A histidine on an exposed loop, followed by a serine and a threonine, was the landmark of this site on a protein-disulfide reductase from Aphanomyces. The starting nanobody laid its CDR3 along that loop and across a neighbouring helical surface. Every structure here, and every verdict on whether a mutation helped, hurt or left binding alone, was computed rather than measured.

The target sequence was: MWTELFGDQLLVHSTKQSSTVPTSTVLEGKVIVGLYFSAHWCTPCREFTPVLAAMYAKVVALHPEFEIVYISSDQSPGQFDATFDSMPFPALPYVNRDIKAELVASFNVPWVPFLVFVDAVGNVIERDGRRLFVSAKSVDTVWDSLSNPAMM

The starting nanobody was: EVQLVESGGGLVQPGGSLRLSCAASGRTDGTIEMGWYRQAPGKGRELVAGIRVSDGRTGYADSVKGRFTISRDNAKNTLYLQMNSLRPEDTAVYYCAFVILDDTGELTRVTYYWGQGTLVTVSS

Modelled complex:
Amino acid sequence: MWTELFGDQLLVHSTKQSSTVPTSTVLEGKVIVGLYFSAHWCTPCREFTPVLAAMYAKVVALHPEFEIVYISSDQSPGQFDATFDSMPFPALPYVNRDIKAELVASFNVPWVPFLVFVDAVGNVIERDGRRLFVSAKSVDTVWDSLSNPAMM
Amino acid sequence: EVQLVESGGGLVQPGGSLRLSCAASGRTDGTIEMGWYRQAPGKGRELVAGIRVSDGRTGYADSVKGRFTISRDNAKNTLYLQMNSLRPEDTAVYYCAFVILDDTGELTRVTYYWGQGTLVTVSS
Repeated sequence: MWTELFGDQLLVHSTKQSSTVPTSTVLEGKVIVGLYFSAHWCTPCREFTPVLAAMYAKVVALHPEFEIVYISSDQSPGQFDATFDSMPFPALPYVNRDIKAELVASFNVPWVPFLVFVDAVGNVIERDGRRLFVSAKSVDTVWDSLSNPAMM
Repeated sequence: EVQLVESGGGLVQPGGSLRLSCAASGRTDGTIEMGWYRQAPGKGRELVAGIRVSDGRTGYADSVKGRFTISRDNAKNTLYLQMNSLRPEDTAVYYCAFVILDDTGELTRVTYYWGQGTLVTVSS
């Protein structure tokens, strides 16, 4: 299921020269995955990413079935590298521009920053993840919203 | 800083056994996953076996199920891979990895830390 969305490999932060790991390995056991569309050139993205990163750290520490994948709208590999360096989570490899285009189309991504959460079946859990993460007062608020979407 | 040192590789005949060890040193607070990976010549890295730290669940590649067992010793900060019934296709460099959430307040990052690898050769 996850390889249908992201292809065969994801980019991770790594101490090894090669930074890609199979998607099935990175997303093993994940049931809530956020697709974060962002870019270096985007001032609102540079303002939101630190907010997202801080809450991401708290959520992933308590809920190992949670992940975010960065989907770059950067215009060069160098811009991509700079943006990815500011983020804690894995990314779609920049070279996979065809997969990025398919994701933008499939989720009707209108602008950046854009954060959408999906479940392991492929259903959209939360389409306005940016608002959720900006407005949330705690890890519990974020997790409850994502894990029980019909009750919000 | 985290350093991982693998050991236990070597030459073994088909049907034999080896036990790999991965000693971790440095700051391992925030480890969320641990695992063994392997890379045969001309191939990409593949996950062999993993442990999720939060609940201790283990997972195995289909090619090694029933033959390999991952375990850890928290007191020694060491990850193990017991490899039984070895086959020629198990020949590879084996790497351990710790996936660590580094949250210092200034930089948040989930990083794969790798060891240098240990060679396992299964050959008659």

Residues are numbered sequentially along each chain, not by an antibody scheme. Each variant was built on, and compared with, the best design so far, called the incumbent.

## Variant 1: R52L

The CDR2 mutation R52L was predicted to be very harmful. The arginine had rested against the target's loop residue P64, and with leucine no reliable binding pose emerged. A shorter, uncharged side chain may have suited this spot poorly, though that one contact hardly explained so large a loss.

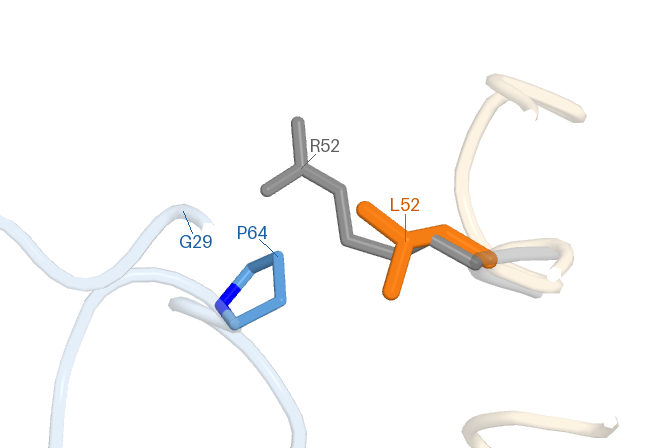
R52L laid onto the earlier pose near the target's G29 and P64, with the old side chain gray, the new one orange and target residues blue. The close-ups each come from a single predicted structure, whose polar contacts are dashed; a bond that most other predictions lack is treated as absent in the text.

## Variant 2: S54K, V110A and Y113H

Together, S54K in CDR2 and V110A and Y113H in CDR3 were predicted to do severe harm. The binder's S54 had only grazed the target's P64, while V110 sat against Y56 and Y113 against T15. The variant could not be placed with confidence. Shrinking two packing side chains was a plausible cause, but no single mutation could be blamed.

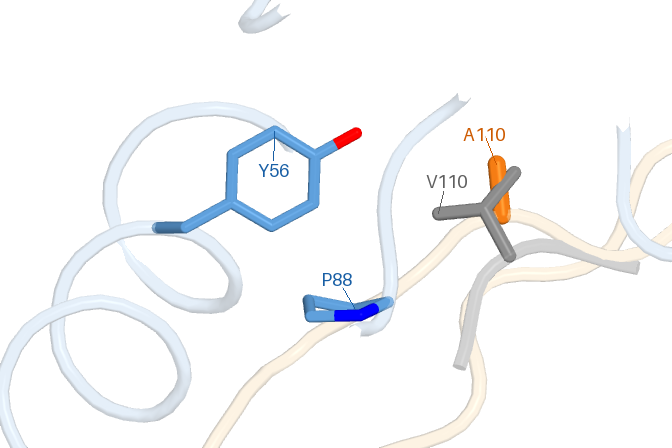
V110A overlaid on the earlier pose, with the target's Y56 and P88.

## Variant 3: L107D

L107D, in CDR3, came out as strongly harmful in the prediction. The leucine had made only glancing contact with the target's D85, yet the variant had no dependable pose. Aspartate would have put one negative charge near another, so repulsion was a reasonable suspect.

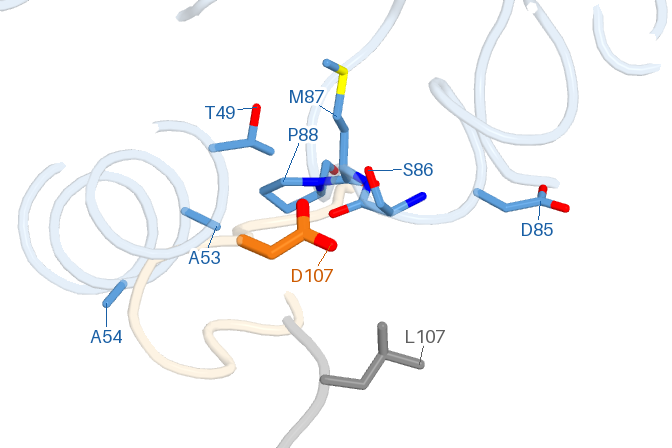
L107D overlaid on the earlier pose, near the target's D85, S86 and P88.

## Variant 4: R109N

The prediction for R109N was that it would be harmful. This CDR3 arginine had lain against the target's H13 and D85 and hydrogen-bonded to the D85 backbone. Asparagine, which left the pose uncertain, probably lacked the reach and positive charge that suited this acidic neighbour.

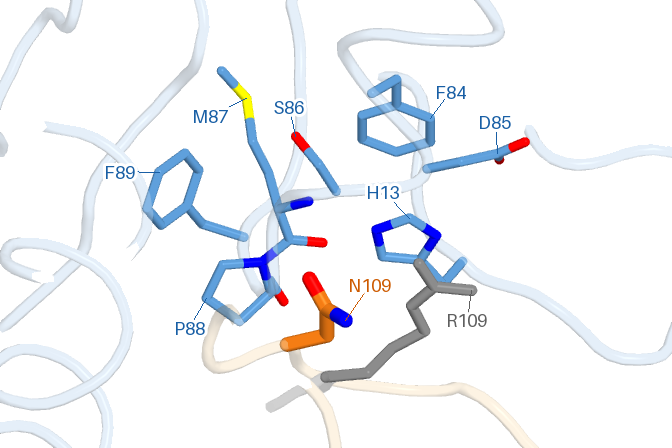
R109N overlaid on the earlier pose, with the target's H13, D85 and P88.

## Variant 5: S54N, V110Y and Y112Q

Combining S54N, V110Y and Y112Q was predicted to be highly harmful, and gave no trustworthy complex. Besides packing on the target's Y56 and V12, the binder's V110 and Y112 had formed backbone-to-backbone hydrogen bonds, the first with P88 and the second with H13 and T15. Such bonds need a close fit, which either new side chain could have upset, and the CDR2 mutation could not be cleared either.

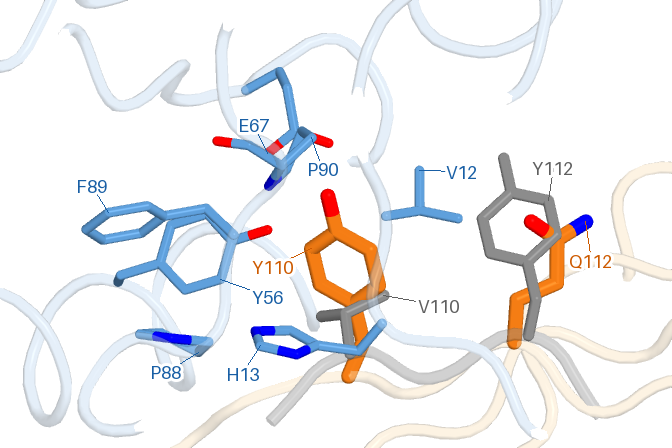
V110Y and Y112Q overlaid on the earlier pose, with the target's V12, H13, Y56 and P88.

## Variant 6: T108I

T108I, in CDR3, was predicted to be helpful. Threonine had touched only the target's P88, whereas isoleucine kept that contact and reached A53 and A54 on a helix. Two alanines and a proline make a nonpolar patch, so trading a hydroxyl for more hydrocarbon probably covered it better. This variant became the incumbent, and I108 was carried forward.

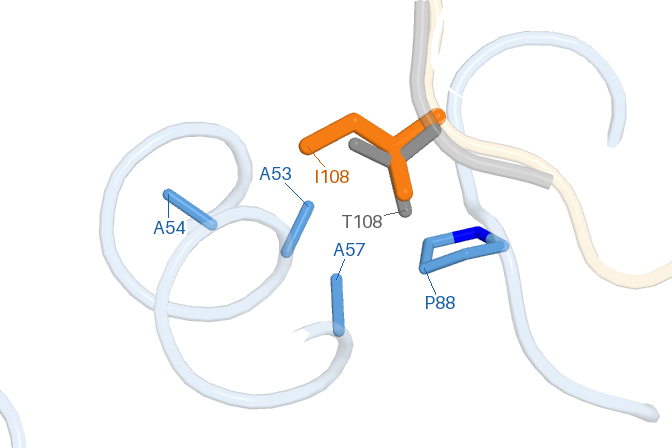
T108I beside the target's A53, A54, A57 and P88.

## Variant 7: R109Y

With R109Y, the predicted effect was very harmful. No credible pose replaced the one in which arginine met the target's H13 and D85. Tyrosine is large but neutral and stiff, so, taken with the asparagine result, this suggested a need for a flexible, positively charged side chain.

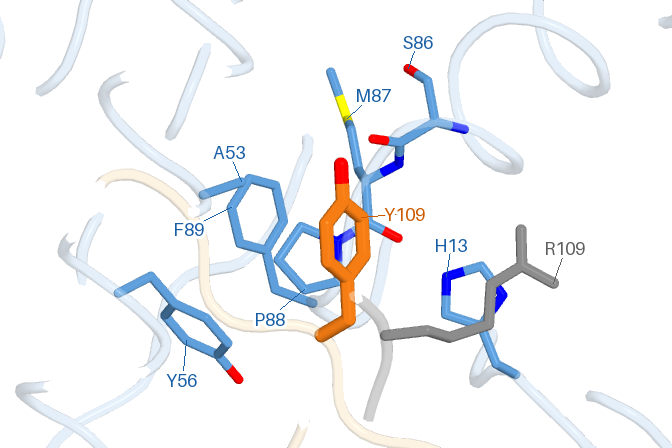
R109Y overlaid on the earlier pose, near the target's H13, S86 and P88.

## Variant 8: T111I

The CDR3 mutation T111I was predicted to be harmless, leaving the design about level with the incumbent. Threonine had contacted the target's H13 and S14. Isoleucine kept only H13, and the binder's I108 lost touch with A54. The hydroxyl seemed dispensable, perhaps because isoleucine preserved the branched shape. The mutation was not adopted here.

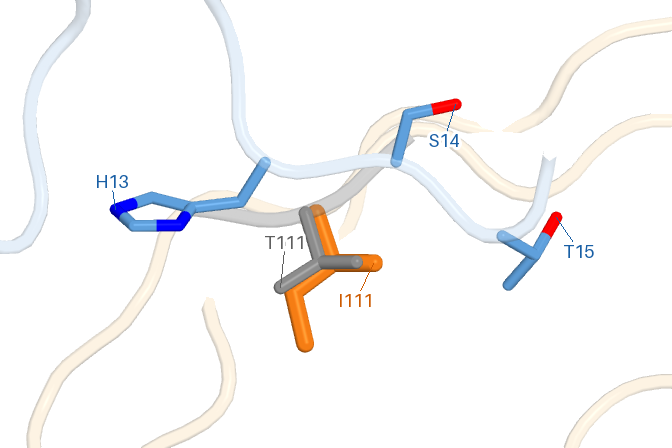
T111I next to the target's H13, S14 and T15.

## Variant 9: L107T

L107T was predicted to be harmful. In the incumbent, the leucine leaned on the target's S86, but the shorter threonine made no lasting contact. The binder's T111 also slipped off H13, hinting that the change was felt further along CDR3.

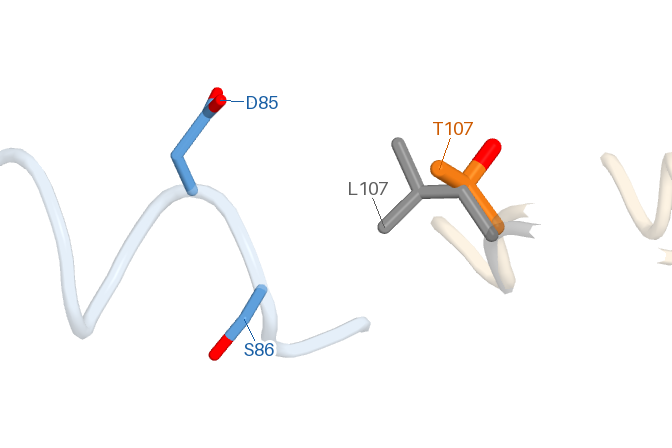
L107T with the target's D85 and S86.

## Variant 10: Y112N

Y112N was expected to be severely harmful, and its pose was unreliable. The tyrosine had covered the target's V12 while its backbone bonded to H13 and T15. Asparagine has the same backbone groups, so the likelier problem was the loss of a broad ring that helped seat this stretch of CDR3.

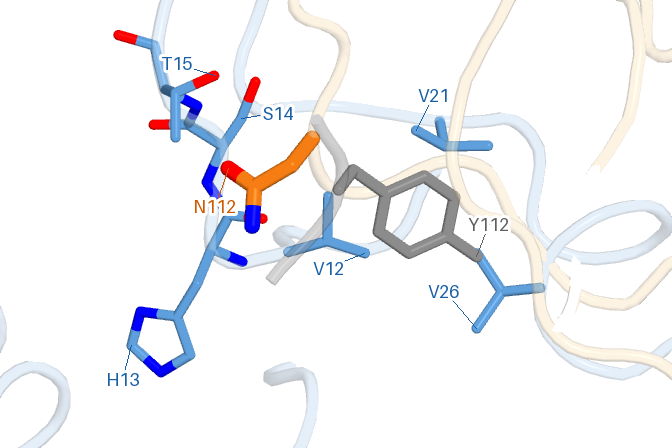
Y112N overlaid on the earlier pose, with the target's V12, H13, S14 and T15.

## Variant 11: Y113L

One position along, Y113L was also predicted to be very harmful. The tyrosine had rested on the target's T15, and leucine yielded no convincing pose. Being hydrophobic was apparently not enough, although that single contact left it unclear whether the ring, its hydroxyl or support for CDR3 mattered most.

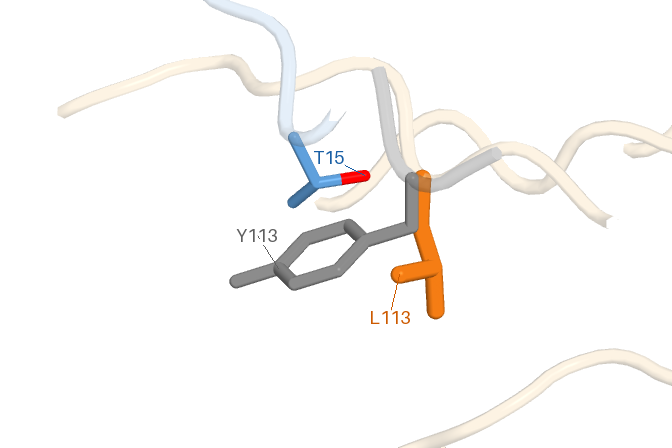
Y113L beside the target's T15.

## Variant 12: T111Y

A large harmful effect was predicted for T111Y. Threonine had fitted against the target's H13 and S14, but the tyrosine variant could not be confidently positioned. Since isoleucine had been tolerated, the ring was probably too bulky for this spot.

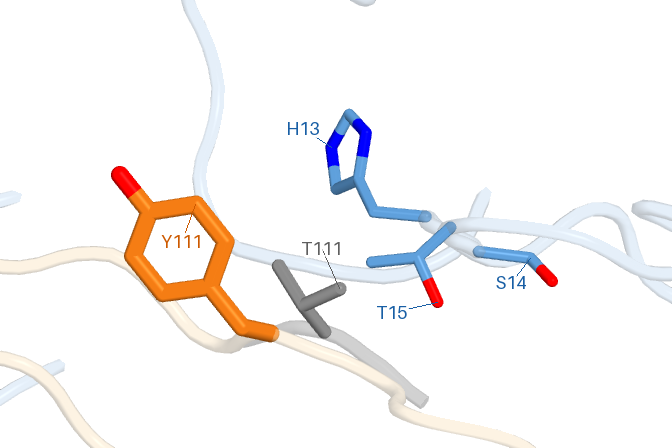
T111Y overlaid on the earlier pose, with the target's H13, S14 and T15.

## Variant 13: I32L, R52G and T111D

The trio of I32L in CDR1, R52G and T111D was predicted to be deeply harmful, with no settled pose. The binder's I32 had merely brushed the target's V60. Glycine removed the side chain that met P64, and aspartate brought a charge up against H13 and S14. The earlier R52L result made the lost arginine a suspect, but the effects could not be separated.

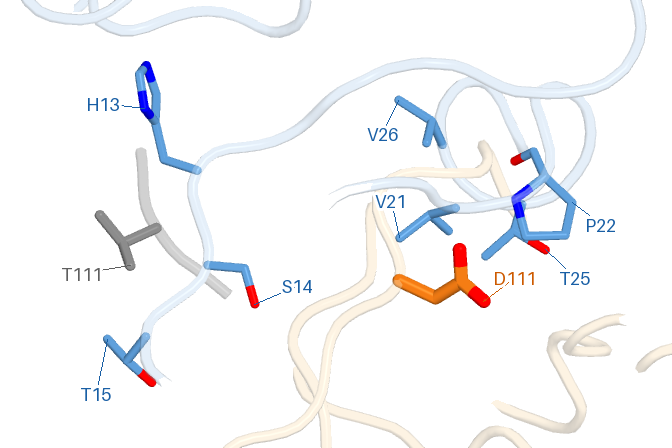
T111D overlaid on the earlier pose, near the target's H13, S14 and T15.

## Variant 14: I108V, R109E and Y112I

I108V, R109E and Y112I were jointly predicted to be very harmful, and the pose was again in doubt. Valine trimmed the side chain covering the target's A53, A54 and P88, glutamate reversed the charge beside D85, and isoleucine removed the ring over V12. Any of these could have contributed.

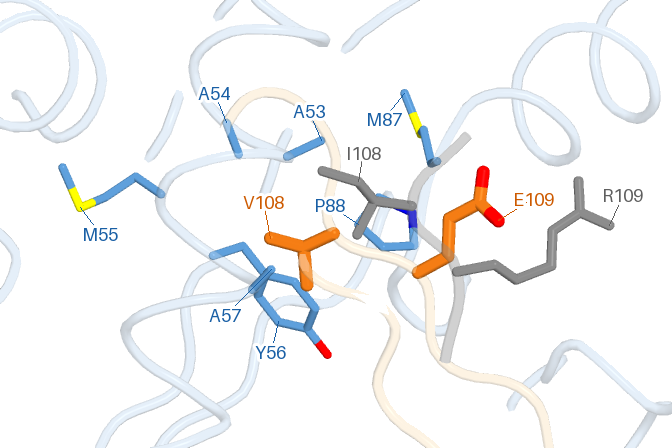
I108V and R109E overlaid on the earlier pose, with the target's A53, A54, Y56 and P88.

## Variant 15: I32L, R109K and T111I

The combination of I32L, R109K and T111I was predicted to be helpful. L32 packed against the target's V60, which isoleucine had barely reached. K109 kept arginine's contacts with H13 and D85, including the backbone hydrogen bond, and added a salt bridge to D85. I111 touched both H13 and S14.

The salt bridge and the closer nonpolar contact were both plausible sources of the gain, but neither was tested alone, and T111I by itself had been neutral. All three mutations joined I108 in the new incumbent.

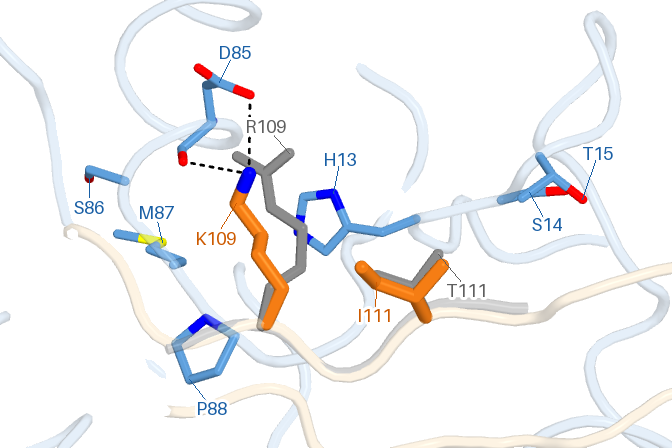
R109K and T111I with the target's H13, S14, D85 and P88.

## Variant 16: L107T

On this background, L107T was predicted to be harmless, with no clear gain either. Threonine again gave up leucine's contact with the target's S86, but nothing was lost elsewhere, whereas the binder's T111 had previously come away from H13. The updated CDR3 may have depended less on this position. The incumbent kept its leucine.

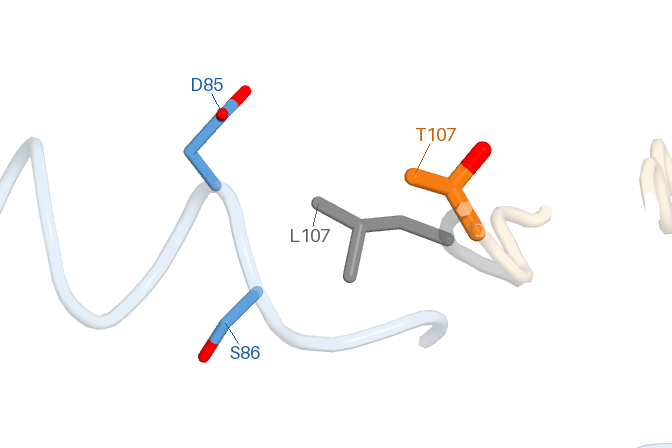
L107T near the target's D85 and S86.

## The best design

Variant 15 was the best overall, carrying I32L, T108I, R109K and T111I. It was predicted to bind far better than the starting nanobody, though its modelled interface was only moderately confident.

Its sequence was: EVQLVESGGGLVQPGGSLRLSCAASGRTDGTLEMGWYRQAPGKGRELVAGIRVSDGRTGYADSVKGRFTISRDNAKNTLYLQMNSLRPEDTAVYYCAFVILDDTGELIKVIYYWGQGTLVTVSS

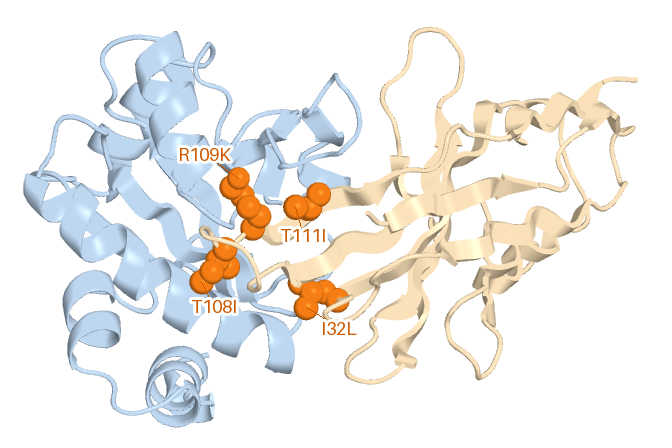
The whole final complex, with the target pale blue, the binder pale orange and side chains that differ from the start as orange spheres.

## What this target wanted

The predictions favored a CDR3 whose backbone bonded to the target at P88, through V110, and at H13 and T15, through Y112. Around these bonds, they favored isoleucine at 108 for the nonpolar patch (A53, A57 and P88 in the final model), a long, positive side chain at 109 beside D85, a compact branched one at 111, and tyrosines at 112 and 113. V110, which met the target's Y56, was changed only in combinations, all of them unfavorable.

Outside CDR3, the predictions favored keeping R52 against the target's P64, and the best design placed L32 on V60. Its E33 formed a salt bridge with the target's K30, and framework residues Y37, L47 and W114 met T25 and the S14 to K16 loop, though these positions were never varied.

The predictions argued against acidic residues near the target's D85, neutral replacements at binder position 109, a bulky ring at 111, and giving up either tyrosine. Leucine was the safer choice at 107, where the cost of threonine depended on the rest of the design.